A nanobody against a Chryseomicrobium DUF4362 protein

The starting design is a 121-residue nanobody that lays its CDR3 across the strands of a DUF4362 domain-containing protein from Chryseomicrobium. All structures and outcomes here are model predictions, untested by experiment.

Target sequence: MKKLSLFGMFLLILLAGCQFENIPDVIEHQGGNFENDEYFGAFIKNIEAGISDQVDYVRYGEEGEEIVTKLRFNGSEIHVGTYVGWRTIEKFTCLSAEQQGFEESISFLLKDCSGDITGHLELASYPLSSEEENQ

Starting binder: QVQLVESGGGLVQAGGSLRLSCAASGFTFRYALVWWYRQAPGKEREWVAAITGSTGTTWYADSVKGRFTISRDNAKNTVYLQMNSLKPEDTAVYYCNVSPLYTSGGSGSYWGQGTQVTVSA

Predicted starting complex, target first:
Amino acid sequence: MKKLSLFGMFLLILLAGCQFENIPDVIEHQGGNFENDEYFGAFIKNIEAGISDQVDYVRYGEEGEEIVTKLRFNGSEIHVGTYVGWRTIEKFTCLSAEQQGFEESISFLLKDCSGDITGHLELASYPLSSEEENQ
Amino acid sequence: QVQLVESGGGLVQAGGSLRLSCAASGFTFRYALVWWYRQAPGKEREWVAAITGSTGTTWYADSVKGRFTISRDNAKNTVYLQMNSLKPEDTAVYYCNVSPLYTSGGSGSYWGQGTQVTVSA
């Protein structure tokens, strides 16, 4: 995963129009280890600021099948799609998101959803410290 | 604690039918993606059919399309696989797999112990 370089991405956007080349991926490996989970917090901060943002949440089934939930905040609403391989599992729209802290974990919640999922949904729960950091 | 129990397997002649069940306890299927897999002797486990929790959308492997039907009853926390026009090559242990999709703490899934299906020529 590439981090956005403020100077490099800003220059590329000005010269080539705009658009970020890389959508951040949060990856949950089998066994519960998270990679790049700081992008969930960054996404929340952008939602609170009304700034458009995107993040892909990637995890894997037991047979290695890739499960991707794409989050797309347009400045007003969060458009969500979950895919297994190239199959669309469900699409829905949520009005807000938040992180709820617990003693050893953080829950990422989607709220006021409509479409294929209605109400509130816990999208992910991840440790306060990365298991990668513990090694 | 999550438990998955498959049932409905058995011995059947080619051309016959069986209905498999996968009953869950310890969590709700509501948004879970449920798969049926099978594993024949000497082969890798393969996906057969899947059903979503939210929309009830279904998918089938080409080898079973038109013969097998997956369905779910959320009130009973149960998923079914209706297998018609069975062939000897359908002989396998059939497994239920539940992928919650949206869970605390994991990208994993839950497996049942399997149910044997044997189709005689």
């Amino acid at each position: 995963m590439k981090k956005l370089s403020l100077f490099g991405m800003f220059l590329l956007i000005l010269l080539a129009g705009c658009q970020f080349e890389n959508i951040p991926d949060v990856i949950e490996h089998q066994g519960g280890n998270f990679e790049n989970d700081e992008y969930f917090g960054a996404f929340i901060k952008n939602i609170e600021a009304g700034i458009s943002d995107q993040v892909d949440y990637v995890r894997y089934g037991e047979e290695g099948e890739e499960i991707v939930t794409k989050l797309r905040f347009n400045g007003s609403e969060i458009h969500v799609g979950t895919y297994v391989g190239w199959r669309t599992i469900e699409k829905f729209t949520c009005l807000s998101a938040e992180q709820q802290g617990f003693e050893e974990s953080i829950s990422f919640l989607l709220k006021d959803c409509s479409g294929d999922i209605t109400g509130h949904l816990e999208l992910a729960s991840y440790p306060l410290s990365s298991e990668e950091e513990n090694q | 604690q999550v438990q998955l129990v498959e049932s409905g397997g058995g011995l059947v002649q080619a051309g016959g039918s069986l209905r498999l069940s996968c009953a869950a306890s310890g969590f709700t299927f509501r948004y879970a993606l449920v798969w049926w897999y099978r594993q024949a002797p000497g082969k890798e486990r393969e996906w057969v059919a899947a059903i979503t929790g939210s929309t009830g959308t279904t998918w089938y492997a080409d080898s079973v399309k038109g013969r097998f039907t997956i369905s779910r009853d959320n009130a009973k926390n149960t998923v079914y696989l209706q297998m018609n026009s069975l062939k000897p090559e359908d002989t396998a242990v059939y497994y239920c797999n539940v992928s919650p999709l949206y869970t605390s703490g994991g990208s994993g899934s839950y497996w049942g112990q399997g149910t044997q299906v044997t189709v005689s020529a």

Numbering is sequential along each chain, without an antibody scheme. In CDR3, Y102 hydrogen-bonds to target T82 and E90 and packs against target I117, L121 and L123, while binder L101 makes a backbone hydrogen bond to target R59. CDR2 rests on target R87, I89, E90 and D116, and the framework meets the acidic target residues E62, E63 and E65. Each mutant is built on the running best and compared with it.

Predicted engagement of the target by the Y102L, G105D mutant wanes sharply, and no reliable pose emerges. Leucine lacks the tyrosine's ring and hydroxyl, while aspartate puts negative charge where glycine grazed target E28 and S125. Either could be responsible.

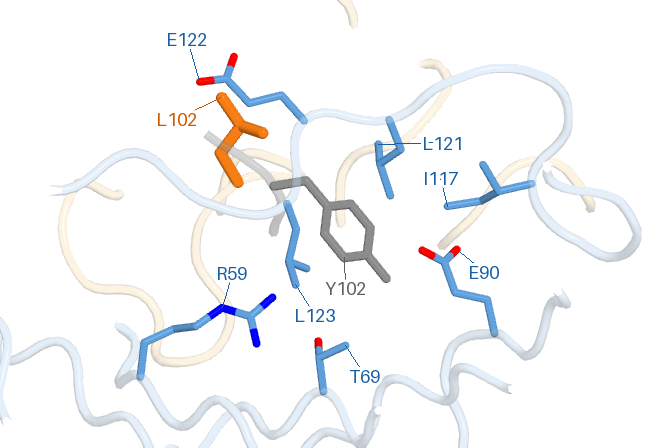
Y102L laid onto the earlier pose near target E90, I117, L121 and L123, with the old side chain gray, the new one orange and target residues blue. Each close-up shows one of several predicted models, with close polar atoms joined by dashes; the discussion ignores those that don't recur across predictions.

Following W59F and Y102W, the binder is expected to bind far less tightly, with no dependable placement. The first mutation shrinks the CDR2 ring that lay on target R87 and I89. The second enlarges the CDR3 ring and removes its hydroxyl.

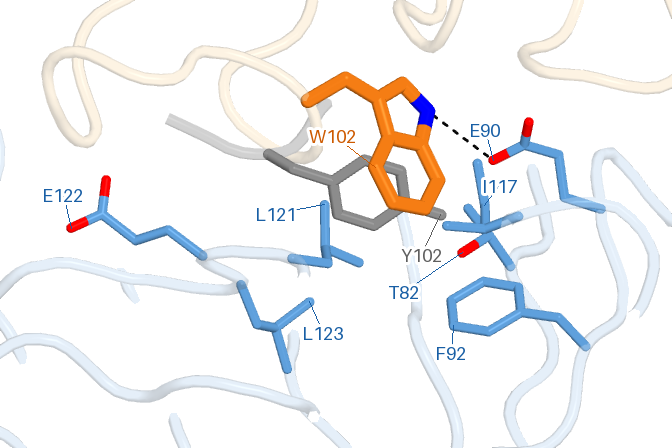
Y102W with target T82, E90, I117, L121 and L123.

For this binder, S104Y with G105T greatly hinders predicted binding, leaving the pose uncertain. The serine's hydrogen bond to target E122 is given up, and two small CDR3 residues gain bulk, which may crowd the loop.

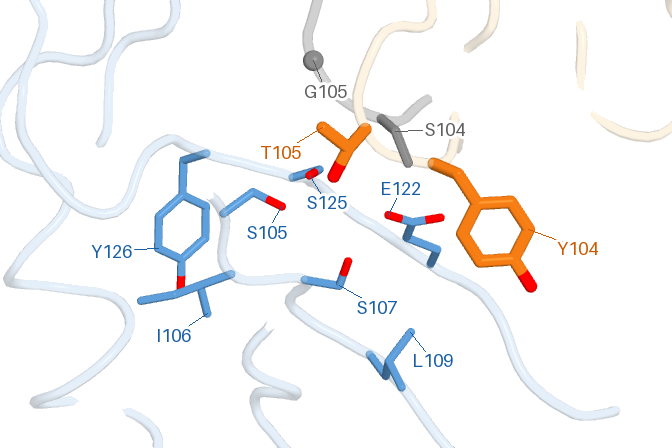
S104Y and G105T laid onto the earlier pose near target E122, S125 and Y126.

W59A with T103Y renders the binder much less potent at binding in the model, which finds no convincing complex. Alanine removes the ring covering target R87 and I89, and tyrosine adds one where threonine only brushed the target strand from E122 to S125. Their effects cannot be separated.

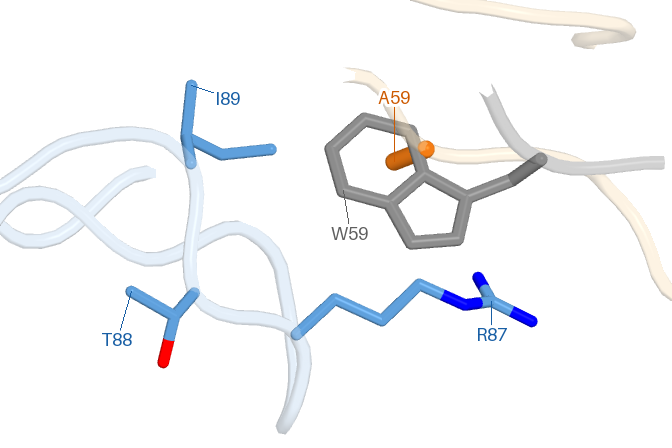
W59A with target R87, T88 and I89.

Upon S54D and Y102H, the complex is predicted to form far less readily, in no trustworthy orientation. Both original residues hydrogen-bonded to target E90. Aspartate would probably repel that carboxylate, and histidine is shorter and more polar than tyrosine.

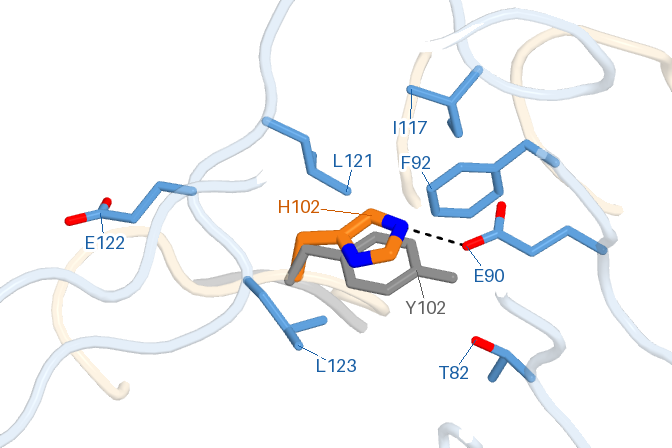
Y102H with target T82, E90, L121 and L123.

Modelled engagement by the Y102F mutant falls steeply, again without a credible pose. This mutation removes only the hydroxyl, so the hydrogen bonds to target T82 and E90 appear essential. A nonpolar ring alone would leave those polar groups poorly partnered.

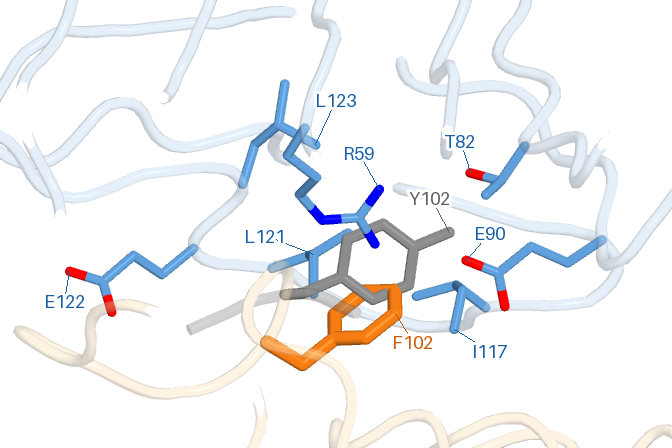
Y102F with target T82, E90, I117 and L123.

Following Y102I and G105S, the binder is predicted to hold the target much less tightly and has no clear position on it. Isoleucine offers nothing to target T82 or E90, which could account for the loss whatever the serine does.

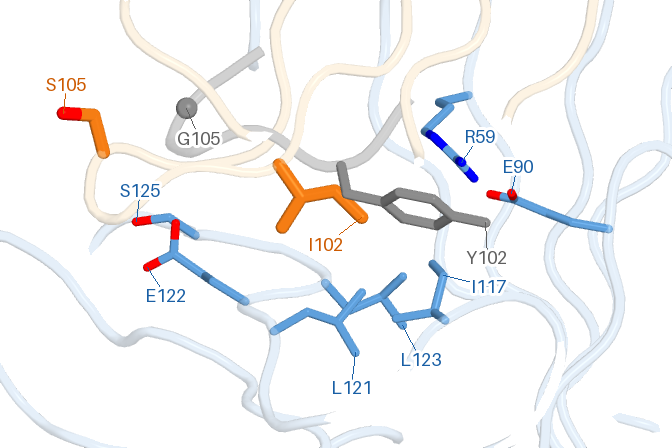
Y102I and G105S with target E90, L121, L123 and S125.

For this binder, G108Y helps predicted binding and gives a new running best. Glycine had no steady contact, whereas tyrosine packs against target E28, R59, Y60 and G61. Elsewhere, binder T103 gains packing on target E122 and a backbone hydrogen bond with target L123, binder S104 bonds to target E28, and binder W35 leaves target V84. The benefit may come from the ring or from this resettling of CDR3.

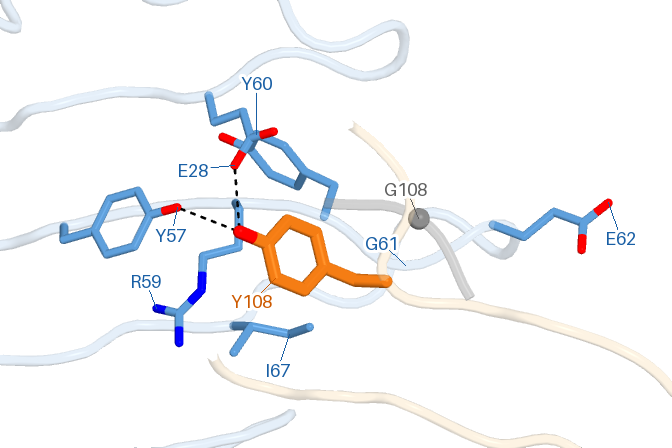
G108Y with target E28, R59, Y60 and G61.

T52V with T103G makes the binder a more potent one in the model, and both mutations are carried forward. Valine packs on target I89, which threonine by now only skimmed, a suitable pairing of nonpolar side chains. Glycine gives up side-chain packing on target E122 but pairs its backbone with those of both E122 and L123, much as a neighboring strand would. Binder S104 loses its bond to target E28. Neither mutation can be credited alone.

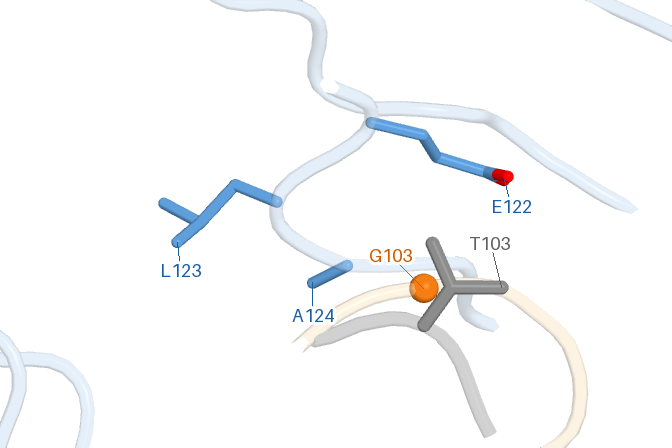
T103G with target E122, L123 and A124.

Upon Y108N, the complex is expected to form about as readily, so tyrosine stays. In the running best the ring only grazes target G31 and G32, and asparagine finds no steady partner. The ring's earlier packing seems dispensable in this setting.

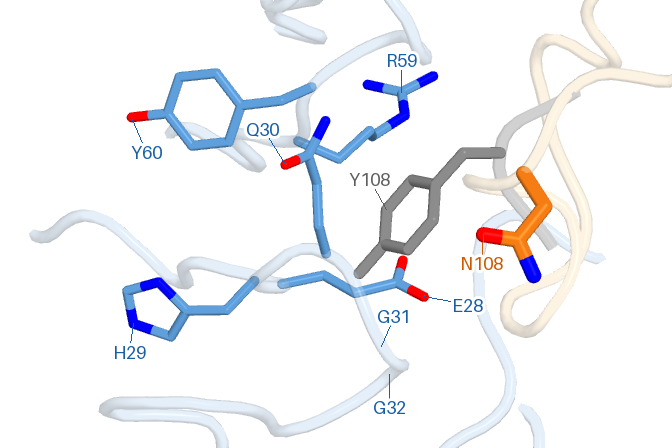
Y108N with target E28, G31, G32 and R59.

Predicted engagement by the T55R, G105R mutant intensifies, making it the running best. Binder R55 keeps threonine's packing on target D116 and adds a salt bridge, while binder R105 only brushes target E28 and S125. The pose shifts: binder R45 forms a salt bridge with target E62 as binder W111 loses its hydrogen bond there. Binder S54 adds a backbone bond to target E90, and binder W59 reaches target V84.

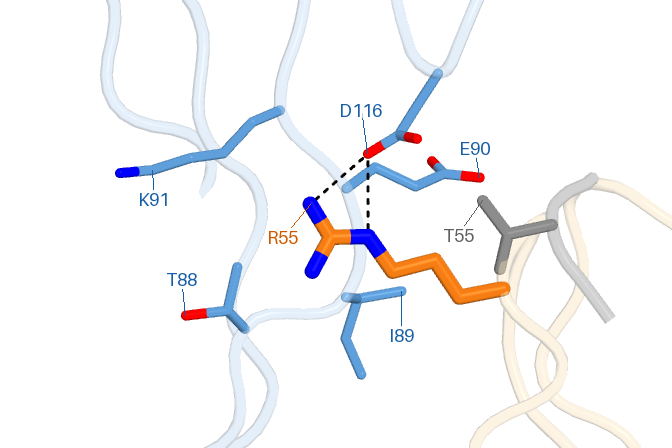
T55R with target I89, E90 and D116.

Following S99G, the binder should, by prediction, bind about as tightly as the running best, which is retained. Neither residue has a steady target contact. Binder R105 now forms a salt bridge with target E28 and bonds to the backbone of target Y60, but it also nears the like-charged target R59, perhaps offsetting any gain.

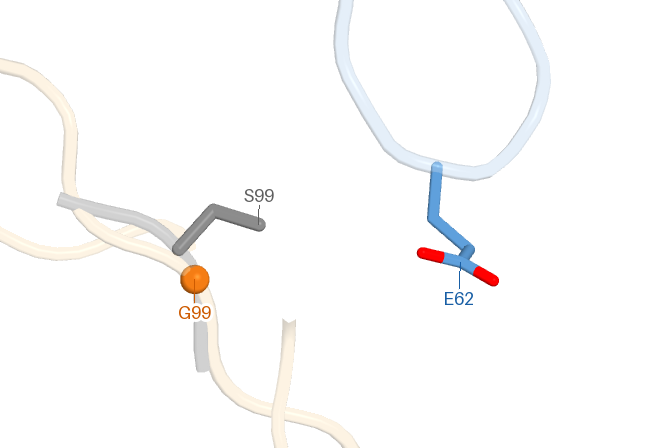
S99G with target E62.

For this binder, T57Q is roughly binding-neutral in the model and is not kept. Packing on target I89 is traded for a hydrogen bond to the backbone of target T88, apparently an even exchange. Binder R105 makes the same mixed contacts as in the previous mutant, and binder R45 loses its salt bridge to target E62.

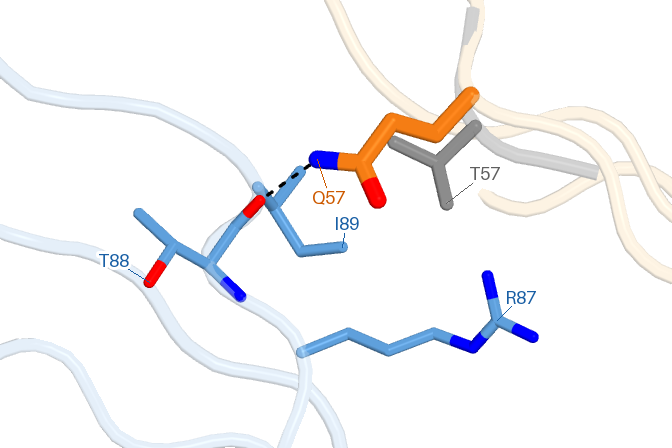
T57Q with target R87, T88 and I89.

Y102L with S104A leaves the predicted binder far less potent, with no secure pose. Binder S104 was only skimming target S125, so the likelier cause is losing the tyrosine's bonds to target T82 and E90. The accumulated gains do not compensate.

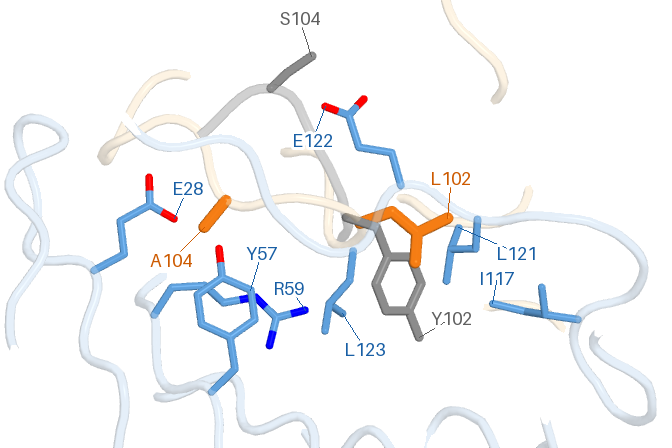
Y102L and S104A laid onto the earlier pose near target I117, L121, E122 and L123.

Upon R105G, the modelled complex forms about as readily, and arginine remains in the running best. A faint contact with target E28 and S125 becomes a faint one with S125 alone. Because this reverses half of the T55R, G105R pair, it points to T55R as the source of that gain.

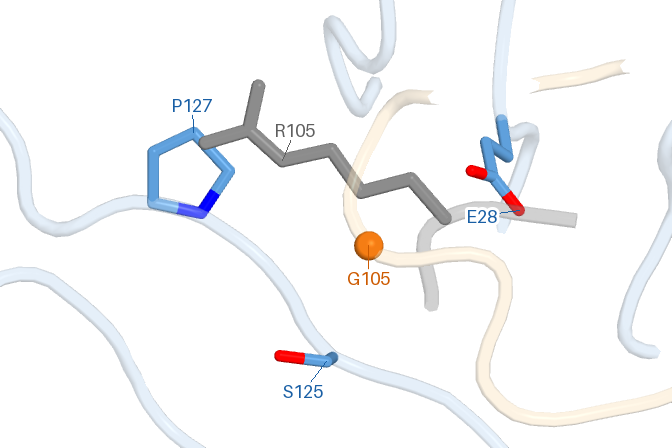
R105G with target E28, S125 and P127.

Computed engagement by the S107T mutant persists essentially unchanged, and serine is kept. Serine lightly touched target Q30, G31 and G32, and threonine has no steady contact, so little seems to be at stake. The salt bridge from binder R45 to target E62 lapses without evident cost.

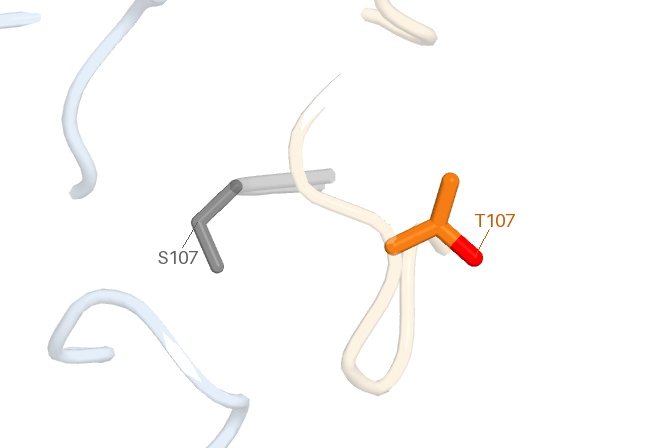
S107T, with the old binder laid onto the new pose and no target residue near enough to draw.

Following S109R, the binder is predicted to bind more tightly and becomes the running best. A hydrogen bond to target E62 turns into a salt bridge, plausibly because a long, positive side chain suits this acidic loop. New packing also joins binder L33 to target I67, binder R55 to target I89, and binder T57 to target R87.

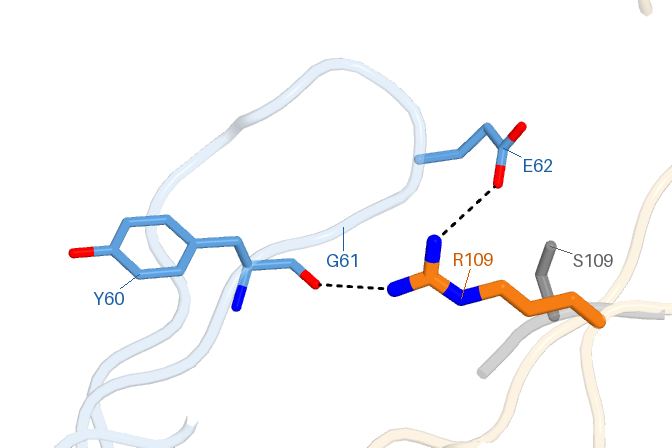
S109R with target Y60, G61 and E62.

For this binder, G103V with R105S hinders predicted binding, and the running best stands. Valine packs on target E122 but loses the backbone pairing with it, keeping only that with L123. Serine gives up the contacts that arginine now makes with target E28, R59 and Y60. Binder S104 regains a bond to target E28, while binder W35 loses packing on target E63. The earlier tolerance of R105G hints that the branched valine is the problem, though that test preceded S109R.

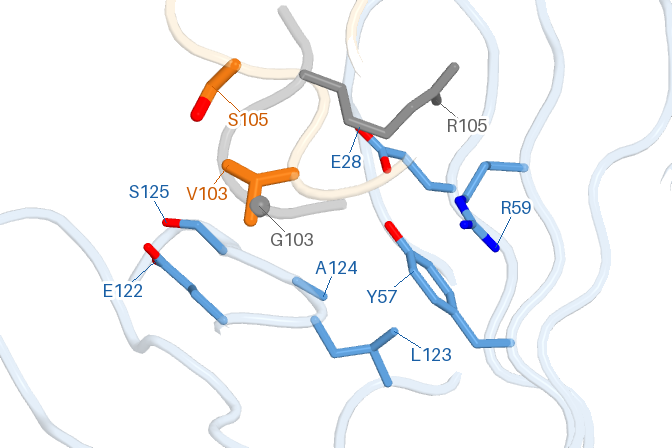
G103V and R105S with target E28, R59, E122 and L123.

The best design overall carries T52V, T55R, T103G, G105R, G108Y and S109R. Its interface is confidently modelled, and it is predicted to bind far better than the start.

Final binder: QVQLVESGGGLVQAGGSLRLSCAASGFTFRYALVWWYRQAPGKEREWVAAIVGSRGTTWYADSVKGRFTISRDNAKNTVYLQMNSLKPEDTAVYYCNVSPLYGSRGSYRYWGQGTQVTVSA

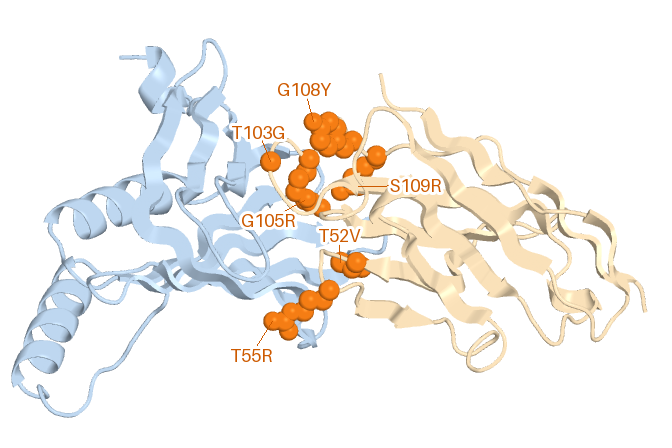
The final complex, with the target pale blue, the binder pale orange and side chains that differ from the start as orange spheres.

Above all, the predictions favor tyrosine at binder position 102, its hydroxyl bonded to target T82 and E90 and its ring against target I117, L121 and L123. They favor arginine at binder positions 55 and 109, facing target D116 and E62. With less certainty, they favor glycine at binder position 103 for backbone pairing with target E122 and L123, and valine at binder position 52 against target I89. Binder W59 on target R87 and I89 and binder S54 on target E90 look worth keeping, although neither was changed alone. Binder Y108 helps when introduced but later appears replaceable, and binder positions 57, 99, 105 and 107 each tolerate the single change tried. The predictions argue most strongly against replacing binder Y102, even with phenylalanine, and more tentatively against adding bulk at binder positions 103 and 104 or negative charge beside target E28 and E90.